# Redesigning a minibinder against adenylosuccinate synthetase

The target is bacterial adenylosuccinate synthetase.

Target sequence: MTDFVLTKLDVLTGLDQIPVCVAYDVDGTRVDEVPVNQSDFHHATPIYENFPGWREDITGARSFDDLPANAQKYVLALEAMSGARFSAIGVGPARDAIVVRHELV

Starting binder: SSLPMRALIVSVDGEPVLFLGPITYDSFLAVSPAPRLYGAKRPPTREEVERVLELHDRMAEAARREPEGLRRNPEENAAIDEMERIASQ

Here is the predicted structure of the unmutated complex.
């Protein structure tokens, strides 16, 4: 199982909508990744999914439940889209500003 | 896909955007001709991007084994510091 480590979730605070690039349109076809052999001539265009943002300061959050409702929904949506789990989420510049998710069910 | 799932915050027109998926340097180039990690003053080199991705993968594996260790493990803290240093260039 692949876990995400997301640093700097706090930099998203204050956005009305949070764009997430989840795929690319390559010559009219949706692909999950840009092929390496196309780097010189590729015409990939990011495909975005948008999520509502939050205004609350999250730098003090230390558990998932401390996050604003929209931040929780954002993290859960990313897990659903990727099929992976966010085990650790950076929420600020301090070294201990990490939300750890070990209570997932 | 054979690549690990990754999440990077990239600067797109001065705004932070999360890129999610099996990201490579070439994925990073798809965003713009001069893409930047969010907070960076200049575009990163291929080597800098590949280093950031390697550090991300190492942190993800450590978090899978022992999530609480990321808060207090000096080696994992150093990896976080290195990623932030690269992103600040």
């Amino acid at each position: 199982m692949t876990d995400f480590v997301l640093t700097k979730l706090d930099v998203l605070t204050g956005l009305d909508q949070i764009p997430v690039c989840v795929a690319y349109d390559v010559d009219g076809t949706r692909v999950d990744e840009v092929p390496v052999n196309q780097s010189d001539f590729h015409h990939a265009t990011p495909i975005y999914e948008n999520f509502p943002g939050w205004r609350e300061d999250i730098t003090g959050a230390r558990s998932f439940d401390d996050l604003p409702a929209n931040a929780q929904k954002y993290v859960l949506a990313l897990e659903a889209m990727s099929g992976a789990r966010f085990s650790a989420i950076g929420v600020g510049p301090a070294r201990d500003a990490i939300v750890v998710r070990h209570e997932l069910v | 896909s054979s690549l690990p799932m990754r999440a990077l915050i990239v600067s797109v027109d001065g705004e932070p955007v999360l890129f999610l998926g099996p990201i490579t340097y070439d994925s990073f180039l798809a965003v713009s001709p001069a893409p930047r990690l969010y907070g960076a003053k200049r575009p990163p080199t291929r080597e800098e991007v590949e280093r950031v991705l390697e550090l991300h993968d190492r942190m993800a594996e450590a978090a899978r084994r022992e999530p609480e260790g990321l808060r207090r493990n000096p080696e994992e803290n150093a990896a976080i510091d290195e990623m932030e240093r690269i992103a600040s260039q």

However plausible they look, the structures and binding effects here are all computed rather than measured.

## 1. P67L+E68Y

Does P67L+E68Y bind more tightly or more loosely than the template, our best design so far? Far more loosely, the prediction says. The binder's Pro67 and Glu68 sit in a loop against target Val100. Proline may hold that loop in shape, but the variant cannot be placed reliably enough to tell. The starting binder remains the template.

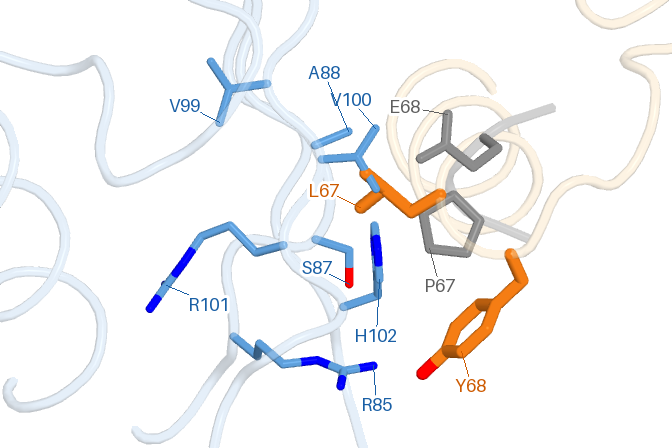
P67L+E68Y laid onto the template's pose near target Val100 and His102, with old side chains gray, new ones orange and target residues blue. Here and below, any dashes link polar atoms that lie close in one sampled model; the text counts only contacts that most of the models share.

## 2. L20V+Y38L

Does L20V+Y38L help or hurt? It hurts predicted binding, so the template stays. Leu20, on the binder's second strand, meets target Phe4, Leu78 and Ser82, while binder loop residue Tyr38 covers target Val11. Smaller side chains may fall short of those partners, though the variant's position is uncertain.

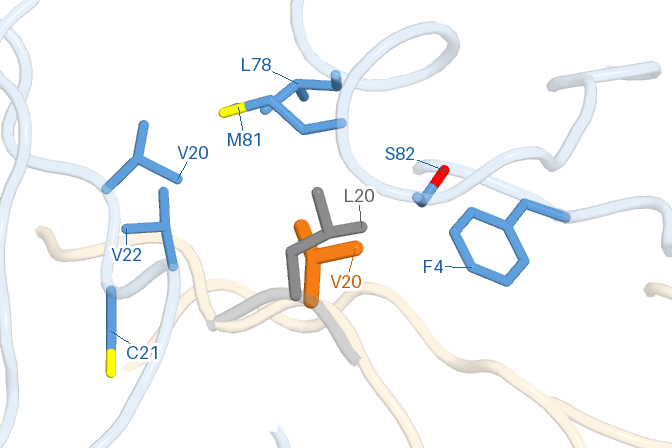
L20V near target Phe4, Leu78 and Ser82.

## 3. F19N+A30E

Which binds more strongly, F19N+A30E or the template? The template, by a wide predicted margin. Its second-strand Phe19 lies against target Cys21, Tyr24 and Pro46, and its first-helix Ala30 meets the same tyrosine. Polar replacements probably suit this greasy patch poorly, but no dependable structure emerges.

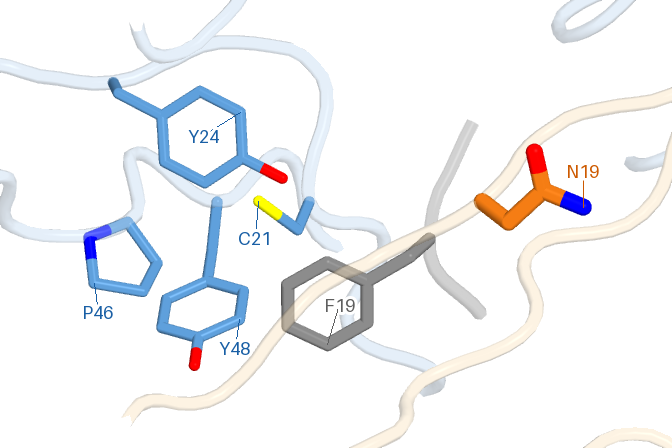
F19N laid onto the template's pose near target Cys21, Tyr24 and Pro46.

## 4. E76F

If the template acquires E76F, which way does predicted binding move? Upward, making this the new template. Glu76, on the binder's third helix, has no lasting partner, whereas phenylalanine reaches target Ile98. Contacts also shift elsewhere: binder Leu20 gains target Met81, while binder Pro67 and Glu68 leave target Val100. A nonpolar residue may suit this spot better than a charged one.

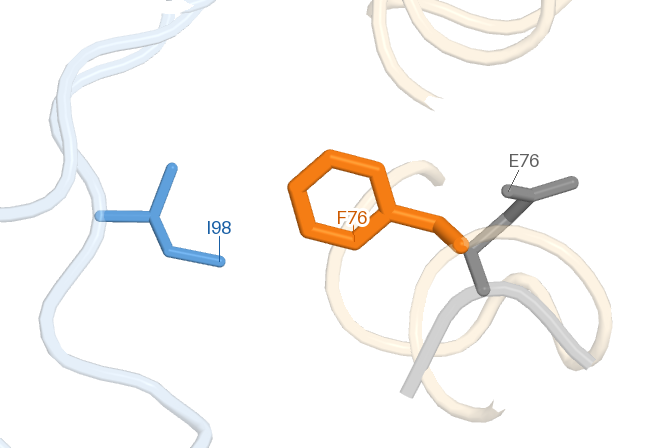
E76F beside target Ile98.

## 5. L18A+F19P

What should we expect from L18A+F19P? Much weaker predicted binding, so neither change stays. On the binder's second strand, Ala18 keeps the backbone hydrogen bonds to target Pro19 and Cys21 but loses leucine's packing against target Val20 and Leu78. Binder Pro19 only grazes target Cys21. Backbone pairing alone appears insufficient.

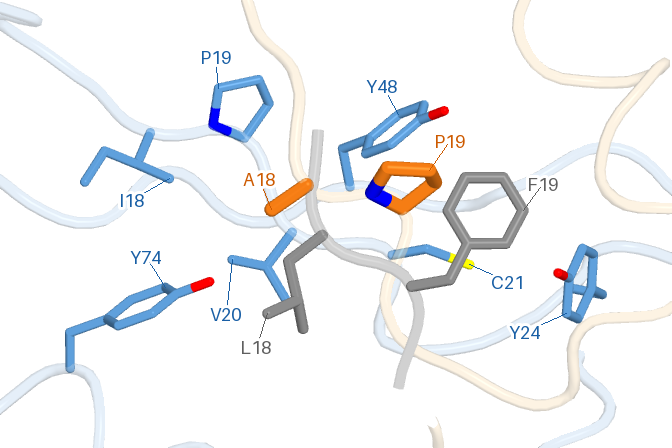
L18A+F19P near target Pro19, Val20 and Cys21.

## 6. R6M+P16W

Is binding predicted to drop with R6M+P16W? Yes, sharply, and the template stands. Met6, on the binder's first strand, picks up target Ser82. However, second-strand Pro16 nestles against target Leu12 and Leu15, and the tryptophan replacing it merely brushes target Pro19. Its ring may be too big for proline's niche.

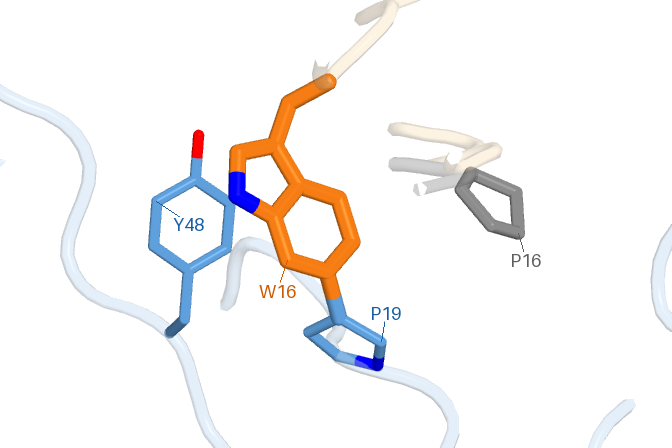
P16W near target Pro19 and Tyr48, with the old binder laid onto the new pose.

## 7. R6A+I9Q

Does R6A+I9Q tighten or loosen binding? It is predicted to loosen it, so both first-strand changes are dropped. Binder position 6 hardly reaches target Phe4 either way. Binder Ile9 touches target Lys8, Val11 and Leu12, but glutamine retains only the lysine, suggesting that lost hydrophobic packing is the cost.

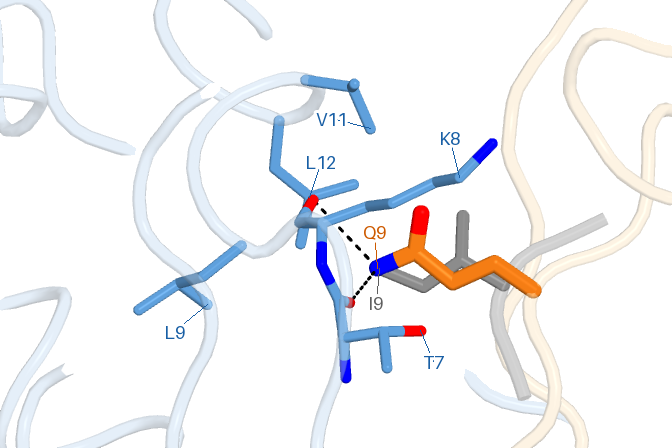
I9Q near target Lys8, Val11 and Leu12.

## 8. M5E+P67V

Is M5E+P67V a help or a hindrance? A major hindrance to computed binding, so the template holds. In the binder's loops, Met5 rests on target Phe4 and Ser82, and Pro67 on target His102. Burying a charge or loosening a loop could each be costly, but the variant has no trustworthy placement.

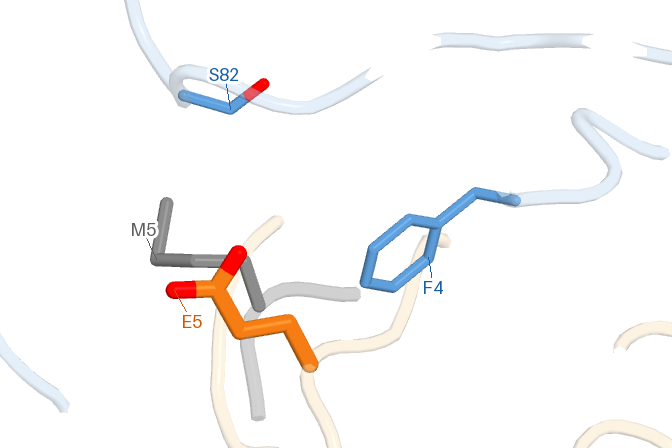
M5E near target Phe4 and Ser82.

## 9. F76I+I80L

How does F76I+I80L rank against the template? It is predicted to bind more strongly and takes over. On the binder's third helix, Ile76 gives up the contact with target Ile98. Position 80, which only skims that residue as isoleucine, leans on target Arg95 as leucine, perhaps along the arginine's nonpolar stem. Binder Leu70 also gains target Ser87. This comparison cannot divide the credit.

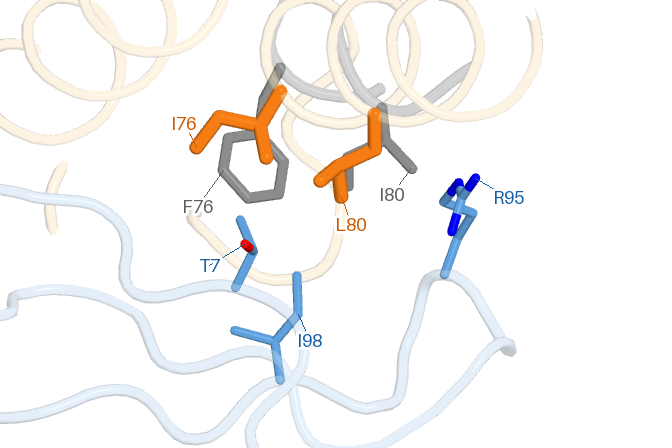
F76I+I80L near target Arg95 and Ile98.

## 10. V12M+V17F

Where would V12M+V17F send binding? Steeply downward in the prediction, leaving the template in place. Binder position 12, on the first strand, stays at the fringe of target Tyr48. Second-strand Val17 spans target Pro19 and Tyr48, while phenylalanine keeps only the proline. Compact valine may fit between them better.

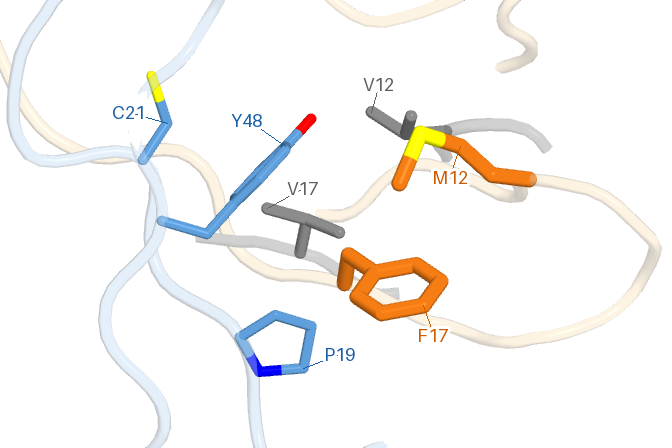
V12M+V17F near target Pro19 and Tyr48.

## 11. I76F

What, if anything, should I76F do to binding? Weaken it, by the prediction, so isoleucine stays. Phenylalanine restores the third helix's contact with target Ile98, but binder Leu70 loses target Ser87 and Val100. With Leu80 present, the ring may disturb the neighboring loop. Touching target Ile98 is evidently no guarantee of improvement.

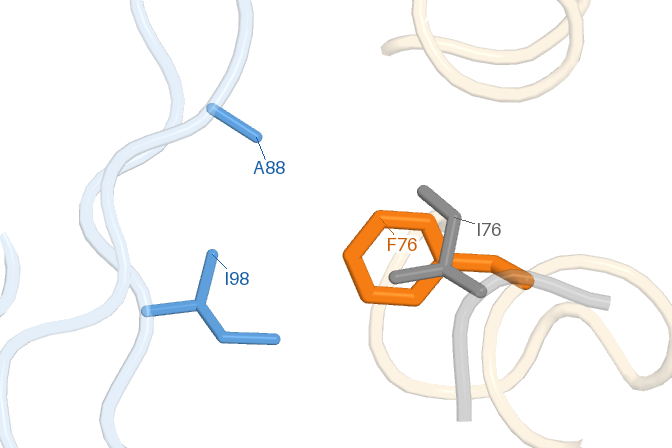
I76F near target Ala88 and Ile98.

## 12. E15V+V31I

Does E15V+V31I help or hurt? It hurts modelled binding and is set aside. Binder position 15, on the second strand, loses a faint touch on target Leu15, while first-helix Ile31 packs more fully against target Pro46 than valine does. These contacts do not explain the decline.

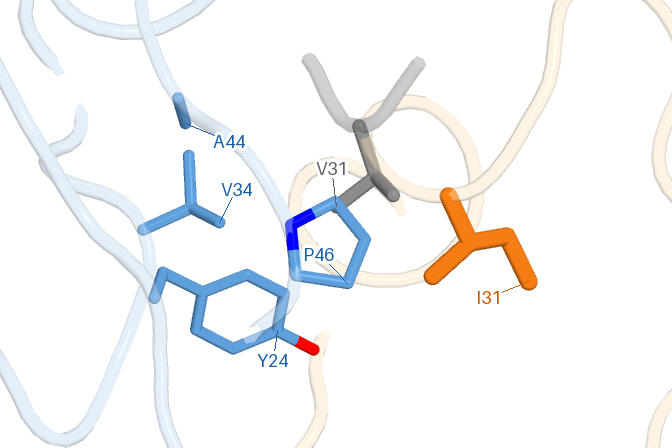
V31I near target Tyr24 and Pro46.

## 13. L18F+L29F

Which holds the target more strongly, L18F+L29F or the template? The prediction heavily favors the template. Its second-strand Leu18 tucks against target Val20 and Leu78, while its first-helix Leu29 has no regular partner. A rigid ring at 18 might crowd the paired strands, although no reliable complex is available to check.

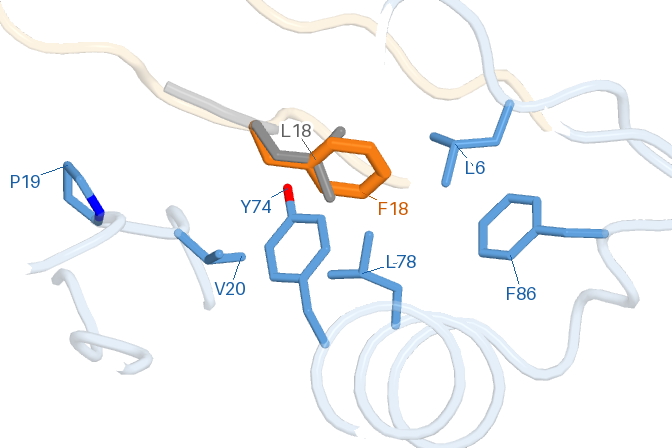
L18F near target Val20, Tyr74 and Leu78.

## 14. F19M+D26E

Which way does binding move with F19M+D26E? Upward in the prediction, and both changes join the template. Second-strand Met19 only grazes target Cys21 and Tyr24, where phenylalanine packs. On the binder's first helix, Glu26 keeps aspartate's contact with target Val34 and adds Val36, and binder Val31 gains target Cys21. Longer reach and repacking may both contribute.

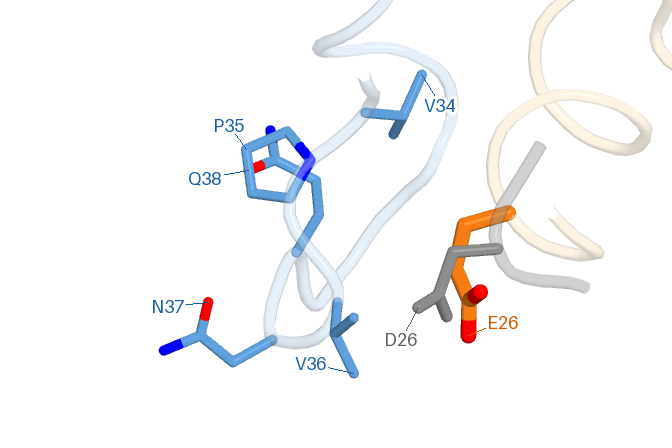
D26E near target Val34 and Val36.

## 15. S1Y+V17L

With S1Y+V17L, is binding predicted to fall? Yes, a long way, so neither is kept. At the binder's tip, tyrosine forfeits Ser1's hydrogen bond to target Glu33. Binder Leu17 retains valine's partners, target Pro19 and Tyr48, but neighboring Leu18 loses its backbone bond to that proline. Extra bulk may pry the strands apart.

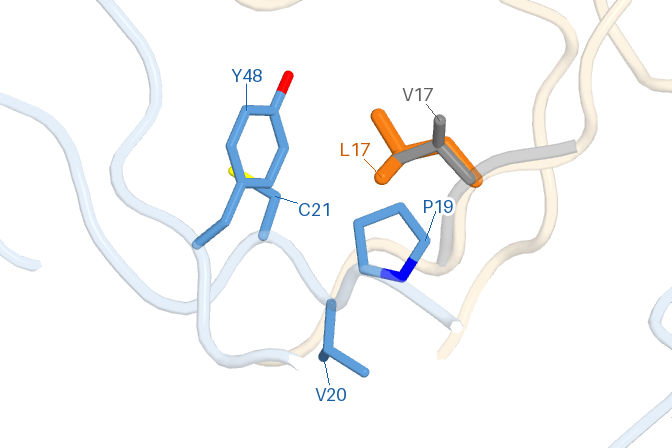
V17L near target Pro19 and Tyr48.

## 16. M19G+L29A

Does M19G+L29A bind more tightly or more loosely? Much more loosely, as modelled, and the template stays. Binder Gly19 loses methionine's light touch on target Tyr24, and binder Val31 leaves target Cys21, although first-helix Ala29 newly meets target Phe41. Glycine may leave a gap and make the second strand too flexible.

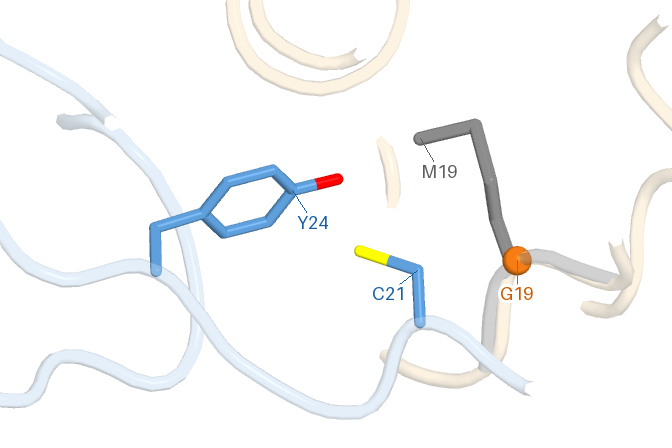
M19G near target Cys21 and Tyr24.

## What this target wants

Design 14 is the best overall, with far stronger predicted binding than the start. It carries F19M+D26E+E76I+I80L.

Final binder: SSLPMRALIVSVDGEPVLMLGPITYESFLAVSPAPRLYGAKRPPTREEVERVLELHDRMAEAARREPEGLRRNPEINAALDEMERIASQ

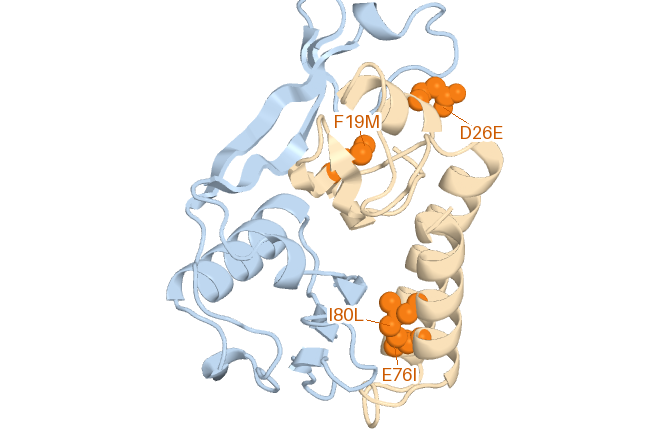
The final complex, with the target pale blue, the binder pale orange and side chains that differ from the start as orange spheres.

The predictions favor a binder strand whose Leu18 and Leu20 pair with the backbone of target Pro19 and Cys21 and pack against target Leu78. Around them, the binder does best with compact Pro16 and Val17 and nonpolar Met5, Ile9, Met19 and Ala30.

Farther out, they favor binder Glu26 reaching target Val34 and Val36, Leu80 paired with isoleucine rather than phenylalanine at 76, and Pro67 kept in its loop. Binder Asp81 and Glu84 form modelled salt bridges with target Arg95 and Lys8, though no design tests them.

Designs rank lower when they put polar groups on hydrophobic patches, add bulk at binder positions 16 to 18, shrink the strand's leucines, or place proline or glycine at 19. These changes all come paired with another, so each single-position lesson remains an inference.